Biochemist: Which surface of the target does the binder cover? The target is 2-dehydropantoate 2-reductase from Vibrio, and its partner is an 86-residue minibinder.

Target sequence: MSHTGFGQTQVGPFNALGARCDFIADVFNHALAPVTWNPEIQQALWRKLAVNCAINPLTAIHQCANGALVAPEFTPIITAILDEVTAVMQAEAISGEAEALRDGVYQVIQATAANLSSMHQDVFHRRPTEIDFITGYVVRKGEQHGIATPVNSALYQQIKTLEQSWSKA

Starting binder: SDDDDETYEEREERIREERERLRRILEDALDDAGIDAEVSDRLDPRFLDKRDERSYVVVLPLVVEIFVGGETFELLVMQEVLIRKR

Predicted complex (target, then binder):
Amino acid sequence: MSHTGFGQTQVGPFNALGARCDFIADVFNHALAPVTWNPEIQQALWRKLAVNCAINPLTAIHQCANGALVAPEFTPIITAILDEVTAVMQAEAISGEAEALRDGVYQVIQATAANLSSMHQDVFHRRPTEIDFITGYVVRKGEQHGIATPVNSALYQQIKTLEQSWSKA
Amino acid sequence: SDDDDETYEEREERIREERERLRRILEDALDDAGIDAEVSDRLDPRFLDKRDERSYVVVLPLVVEIFVGGETFELLVMQEVLIRKR
């Protein structure tokens, strides 16, 4: 694989220290066009994370395409995943509602229904997954805030167990 | 067949190289704008190196610190990196 260029760039405040820095998008546009200032970039990253938390572990465990997750049997677990993510977001002072995250997740599921997730492919090919950066991040943040994440923790452990099983073959 | 063979070490090196490349570009842009600034970066722990739809785009989330005029600014940069298999 080789780098062929940069695509779109969003830049925004990591915290309050960055909130006064919106001029930076214009500066960076000279080198990385297009660059946009997103004052809600933390919400954007958390939304992408929430989508991956709901889709990637489930498709990897069940070895199914994204579209399979519309089945009613997945509704309770997707809801529970996102309730936990929302609680962690609130502790991080990041706005977001579980119902809005859920609607966004199902929009992605529908738009990518035929796709196999990257974590599905990692498990299929018996290679390390990104679970530490996805579900693991939510679990660790929950621990830092004293917030229980039992559903995300169980999914995290299931994927880690799969990965560990490959090294003992 | 497109390259699914990237090892963990190759992936980590690619990510480090993309971070360094981006940092230099940002430093040069600031310098060209006449802004006396220092740039440092770290990978956000919510790293999402996803190639699931097209295998051509990776989103690289960086926390970037810029020191300008006696003040420090912390920014989140969500950078698309275009990758082509050979």

Structural biologist: It covers an exposed strand edge and the neighboring helices. The binder's fourth strand pairs with the target backbone from about Thr4 to Phe14, its helix lies over target Val27, Phe28 and Leu32, and its second strand and the preceding loop reach toward target Glu130 and Tyr137. Every structure and outcome here comes from computation, not from measurement.

Biochemist: What happens with the binder replacements Pro45→Ile, Leu75→Asn and Arg84→Tyr?

Structural biologist: Predicted affinity falls sharply, so the starting design stays. Binder Leu75 originally nestles among target Val11, Gly18, Cys21, Ile24 and Trp37, a greasy patch that probably suits a polar amide poorly. But Pro45 also rests on target Tyr137, and Arg84 pairs with the backbone of target Ser2. With no reliable pose for this design, the blame is uncertain.

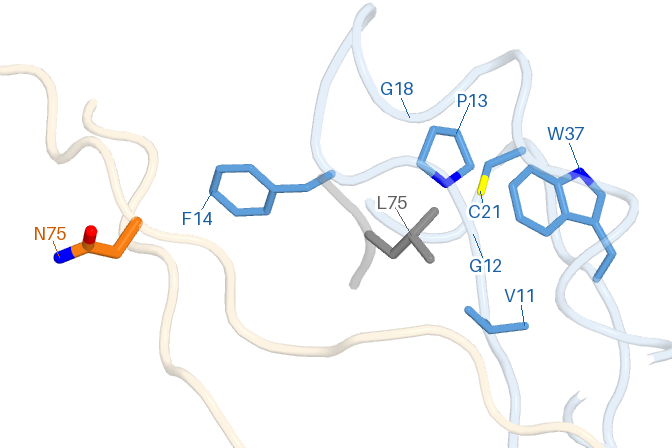
Leu75→Asn is laid onto the earlier pose, with the old side chain gray, the new one orange, and target residues including Val11, Cys21 and Trp37 blue. These views use one predicted model apiece and draw its polar contacts as dashes; the text follows the consensus of the predictions, so the two can differ.

Biochemist: And Leu48→Ala, Asp49→Pro, Leu75→Ala and Glu80→Thr?

Structural biologist: That design ranks about the same and is not kept. Ala48 gives up packing against target Lys48 and Ile134. Pro49 loses a backbone hydrogen bond to target Glu130, but also removes a negative charge beside it. Ala75 only grazes the target strand, while Thr80 still pairs with target Gln8. The pose shifts, which may compensate for the smaller side chains.

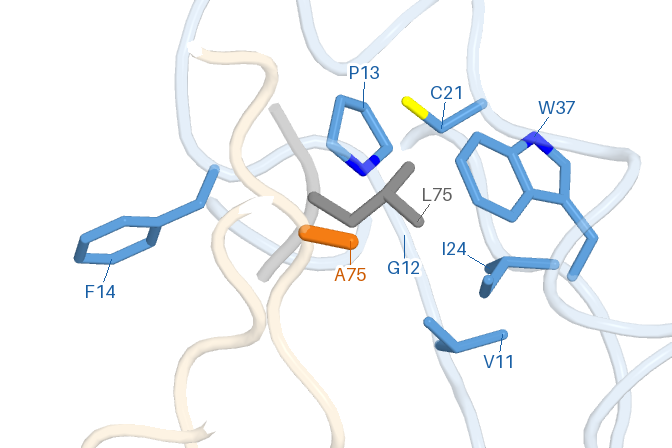
Leu75→Ala is shown with target residues including Val11, Phe14, Ile24 and Trp37.

Biochemist: How about Arg19→Ala, Asp49→Ala, Leu82→Lys and Ile83→Leu?

Structural biologist: Predicted affinity holds roughly level, and the starting design remains. Binder position 19 has no lasting contact either way, and Ala49 sheds both the hydrogen bond and the like charge at target Glu130. Lys82 loses leucine's packing but keeps the backbone bonds to target Thr4 and Gly5, which many side chains can support. Leu83 retains target Met1 and adds His3.

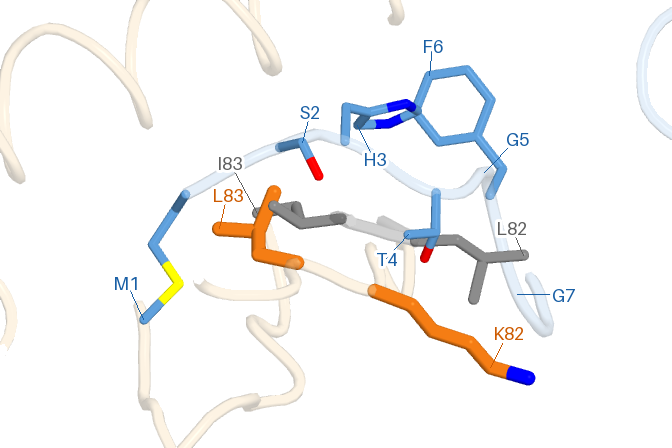
Leu82→Lys and Ile83→Leu appear beside target Met1 through Gly7.

Biochemist: What does Leu22→Val do alone?

Structural biologist: It probably ranks worse, so leucine stays. This residue in the binder helix trades packing on target Leu32 for Phe6. The previous two designs lose the Leu32 contact without a net penalty, so that hardly explains it. Valine's weaker preference for helices may contribute.

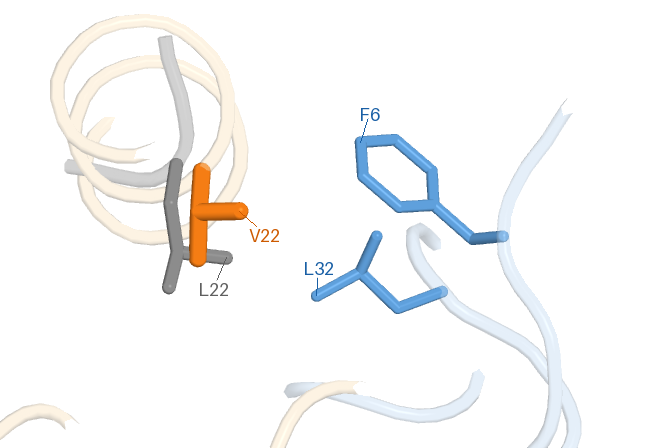
Leu22→Val is shown with target Phe6 and Leu32.

Biochemist: What about Ala33→Arg, Glu71→Met and Val81→His?

Structural biologist: The ranking hardly moves, and none carries forward. Arg33 only brushes target Val27, where alanine sits snugly. Met71 exchanges a salt bridge with target Arg20 for packing on Leu17, and His81 keeps target Phe6 but loses His3. Gains and losses may cancel.

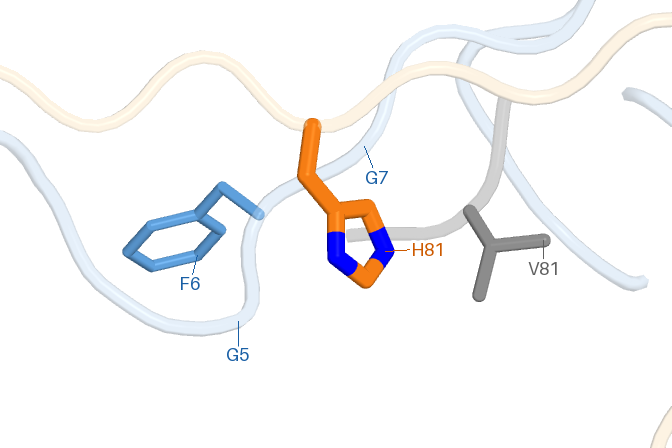
Val81→His appears with target Gly5, Phe6 and Gly7, the old binder laid onto the new pose.

Biochemist: And Asp3→Ala, Arg11→Lys, Leu48→Lys and Glu80→Leu?

Structural biologist: This design underperforms the starting one in silico and is dropped. Lys11 loses arginine's salt bridge to target Glu130. At binder position 48, a positive charge replaces a leucine that lies against the target's own Lys48 and Ile134, plausibly a poor match. Leu80 keeps only its backbone pairing with target Gly7 and Gln8, and position 3 stays off the interface. No single cause is isolated.

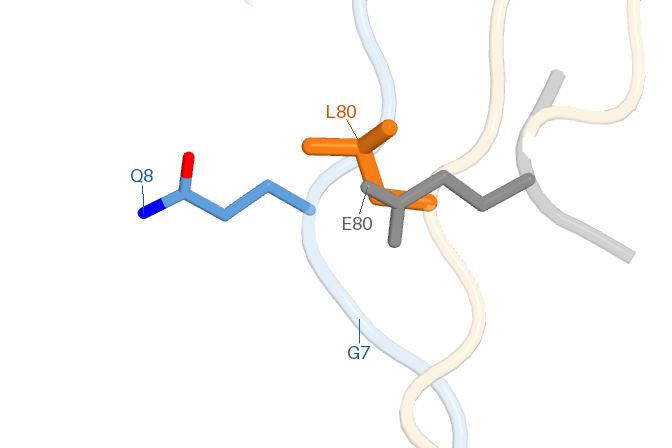
Glu80→Leu is shown beside target Gly7 and Gln8.

Biochemist: How do Asp3→Leu, Asp52→Gln and Phe73→Met fare?

Structural biologist: Predicted affinity rises, making this the best design so far, and all three carry forward. On the binder's fourth strand, Met73 lies against target Leu17 and Cys21, whereas phenylalanine meets Arg20 and Cys21. Gln52 lets go of target Ser118, and Leu3 has no stable partner. Elsewhere, binder Arg11 gains a salt bridge to target Asp122, though it also nears the positive Arg127. Flexible methionine may suit its nonpolar neighbors, but the credit belongs to the set.

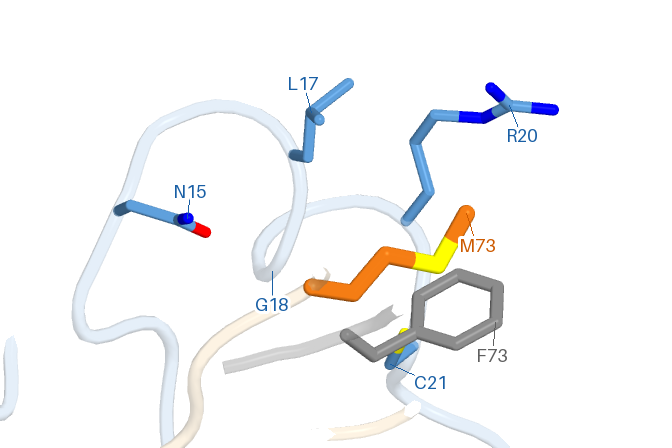
Phe73→Met is shown with target residues including Leu17, Arg20 and Cys21.

Biochemist: From there, what about Asp4→Asn, Arg11→Tyr and Glu18→Asp?

Structural biologist: Predicted affinity is essentially unchanged, so they are left behind. Asn4 loses a salt bridge to target Arg127, Tyr11 loses those to target Asp122 and Glu130, and Asp18 meets target Phe6 instead of Thr4. These charge pairs may contribute little overall, perhaps because water competes for them.

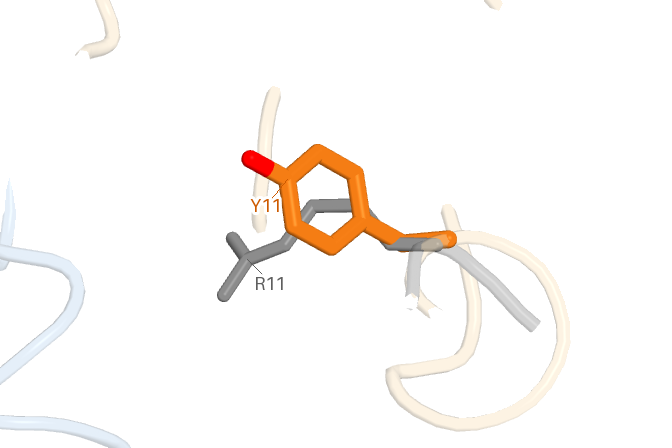
Arg11→Tyr is shown with the old binder laid onto the new pose and no target residue near enough to draw.

Biochemist: And Arg14→Gly?

Structural biologist: It ranks level with the best design so far, which keeps arginine. That helix residue only skims target Ser2, and glycine makes no persistent contact, so there seems little to lose.

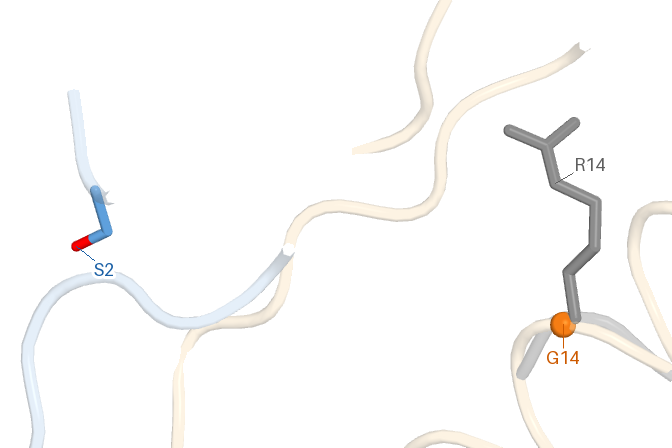
Arg14→Gly appears with target Ser2.

Biochemist: What does the charge reversal Glu74→Arg do?

Structural biologist: It performs about equally in silico, and glutamate stays. Both residues lie against target Phe14 and Asn15 and form the same backbone hydrogen bonds with them. This strand position appears to depend on its backbone more than its charge.

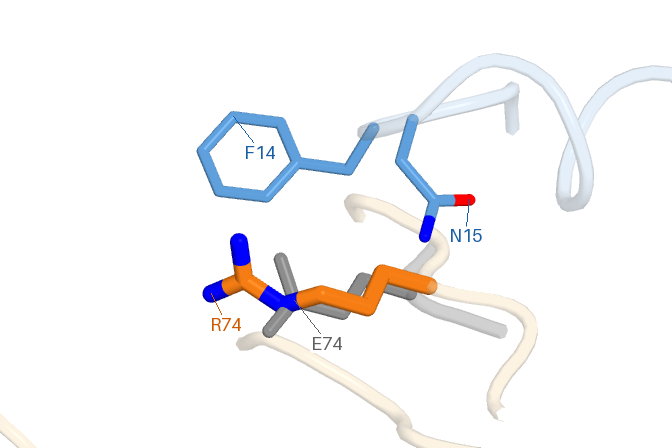
Glu74→Arg is shown beside target Phe14 and Asn15.

Biochemist: And Met78→Val, along the same strand?

Structural biologist: There is no clear change in predicted affinity, so methionine remains. Valine preserves the backbone pairing with target Gln10 and the packing on Ile41, but no longer reaches Leu45 or Lys48. The extra reach seems dispensable, or contacts gained elsewhere offset it.

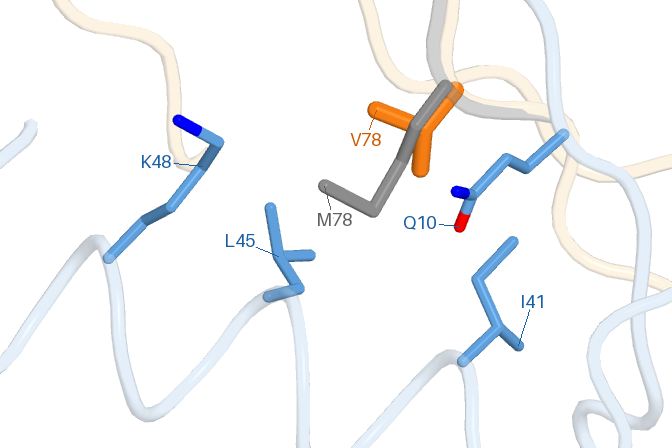
Met78→Val is shown with target Gln10, Ile41, Leu45 and Lys48.

Biochemist: What about Asp2→Asn?

Structural biologist: The design ranks much the same and is not adopted. Neither residue settles against the target from this terminal loop.

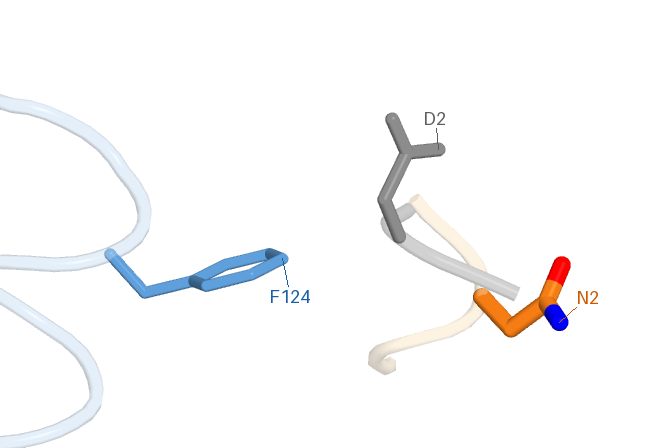
Asp2→Asn appears with target Phe124.

Biochemist: How do Asp2→Glu, Phe47→Tyr, Leu75→Tyr and Glu80→Phe fare?

Structural biologist: Predicted affinity is far lower, and the best design so far stands. The binder adopts a different pose in which none of the four holds a contact. Gone are Phe47's packing on target Leu45, Lys48 and Leu49, Leu75's seat by target Cys21, Ile24 and Trp37, and Glu80's pairing with target Gly7 and Gln8. Position 75 may tolerate small, nonpolar alanine but not polar asparagine or bulky tyrosine, although each comes with other replacements.

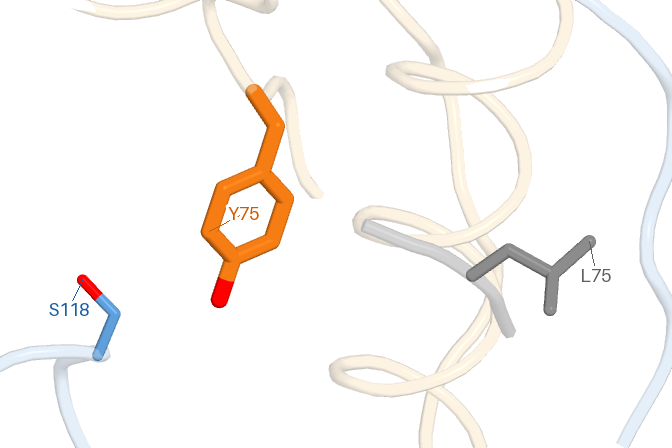
Leu75→Tyr is shown with target Ser118, the old binder laid onto the new pose.

Biochemist: What does Asp44→Glu do?

Structural biologist: It outperforms the best design so far in silico and takes its place. Aspartate in this binder loop rests on target Phe133, whereas glutamate lies against target Tyr137 and forms a salt bridge with Arg140. The extra methylene probably brings the same charge within reach of the arginine. As the only replacement, it earns the credit.

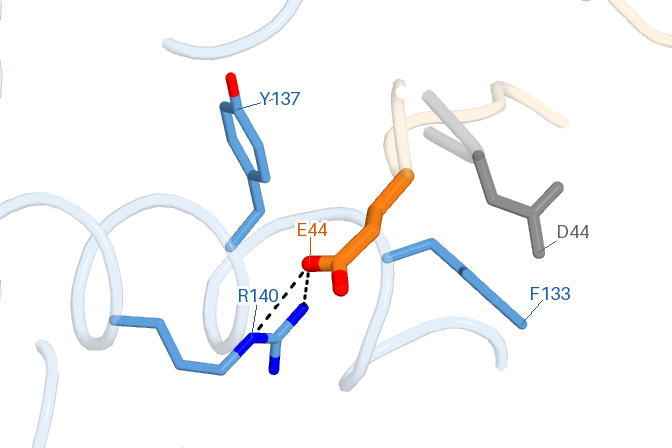
Asp44→Glu is shown with target Phe133, Tyr137 and Arg140.

Biochemist: And Pro45→Val, Gln52→Asp, Pro61→Leu and Met73→Phe?

Structural biologist: Predicted affinity is higher, and all four are kept. In the binder's third strand, Leu61 packs against target Leu45, which proline scarcely reaches. Val45 maintains the contact with target Tyr137. The other two restore starting residues: Asp52 has no regular partner, and Phe73 meets target Leu17 and Cys21 just as methionine does. Leucine's added nonpolar contact and a strand freed of proline are plausible reasons, but neither is isolated.

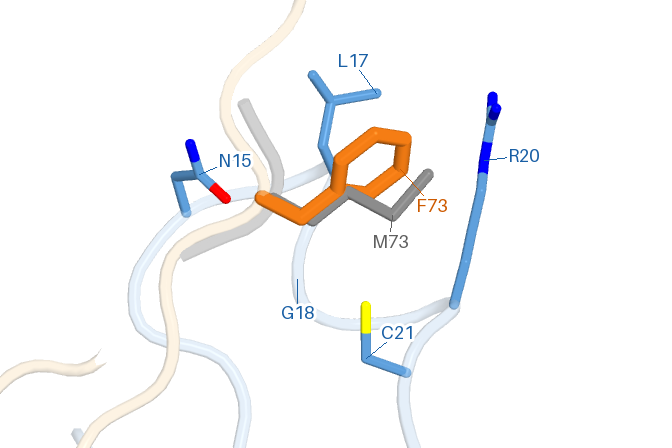
Met73→Phe is shown with target residues including Leu17, Arg20 and Cys21.

Biochemist: Which design is best overall?

Structural biologist: That one, which ranks far better than the start and has a confidently predicted interface. Its net replacements are Asp3→Leu, Asp44→Glu, Pro45→Val and Pro61→Leu.

Final binder: SDLDDETYEEREERIREERERLRRILEDALDDAGIDAEVSDRLEVRFLDKRDERSYVVVLLLVVEIFVGGETFELLVMQEVLIRKR

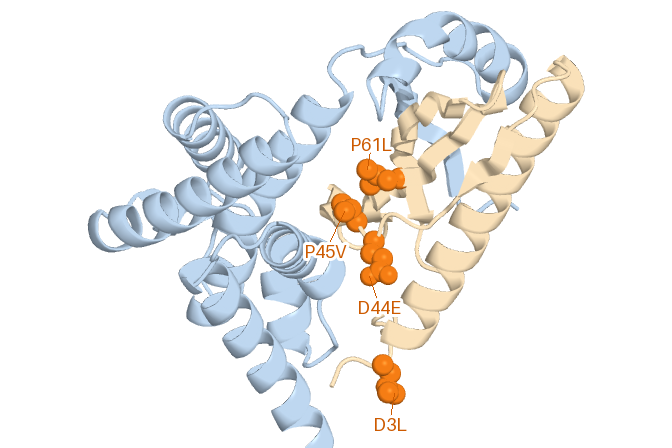
The whole final complex shows the target in pale blue and the binder in pale orange, with side chains that differ from the start as orange spheres.

Biochemist: So what does this target want from a binder?

Structural biologist: The predictions favor a strand that pairs with the target's exposed edge through the even binder positions from 74 to 84. Side chains can vary at 74, 78 and 82 while that pairing survives. Around it they favor nonpolar packing: binder Leu75 by target Cys21, Ile24 and Trp37, phenylalanine or methionine at 73 by target Leu17, and binder Phe47, Leu61 and Leu76 around target Leu45. Binder Ile25, Leu26 and Leu30 cover the target helix bearing Phe28.

The clearest single gain in predicted affinity comes from glutamate at binder position 44, reaching target Arg140, while the salt bridges from positions 4 and 11 look more expendable. The predictions argue against polar or bulky aromatic residues at 75 and lysine at 48, though that evidence comes from combined replacements, and they lean against valine at 22 in the binder helix.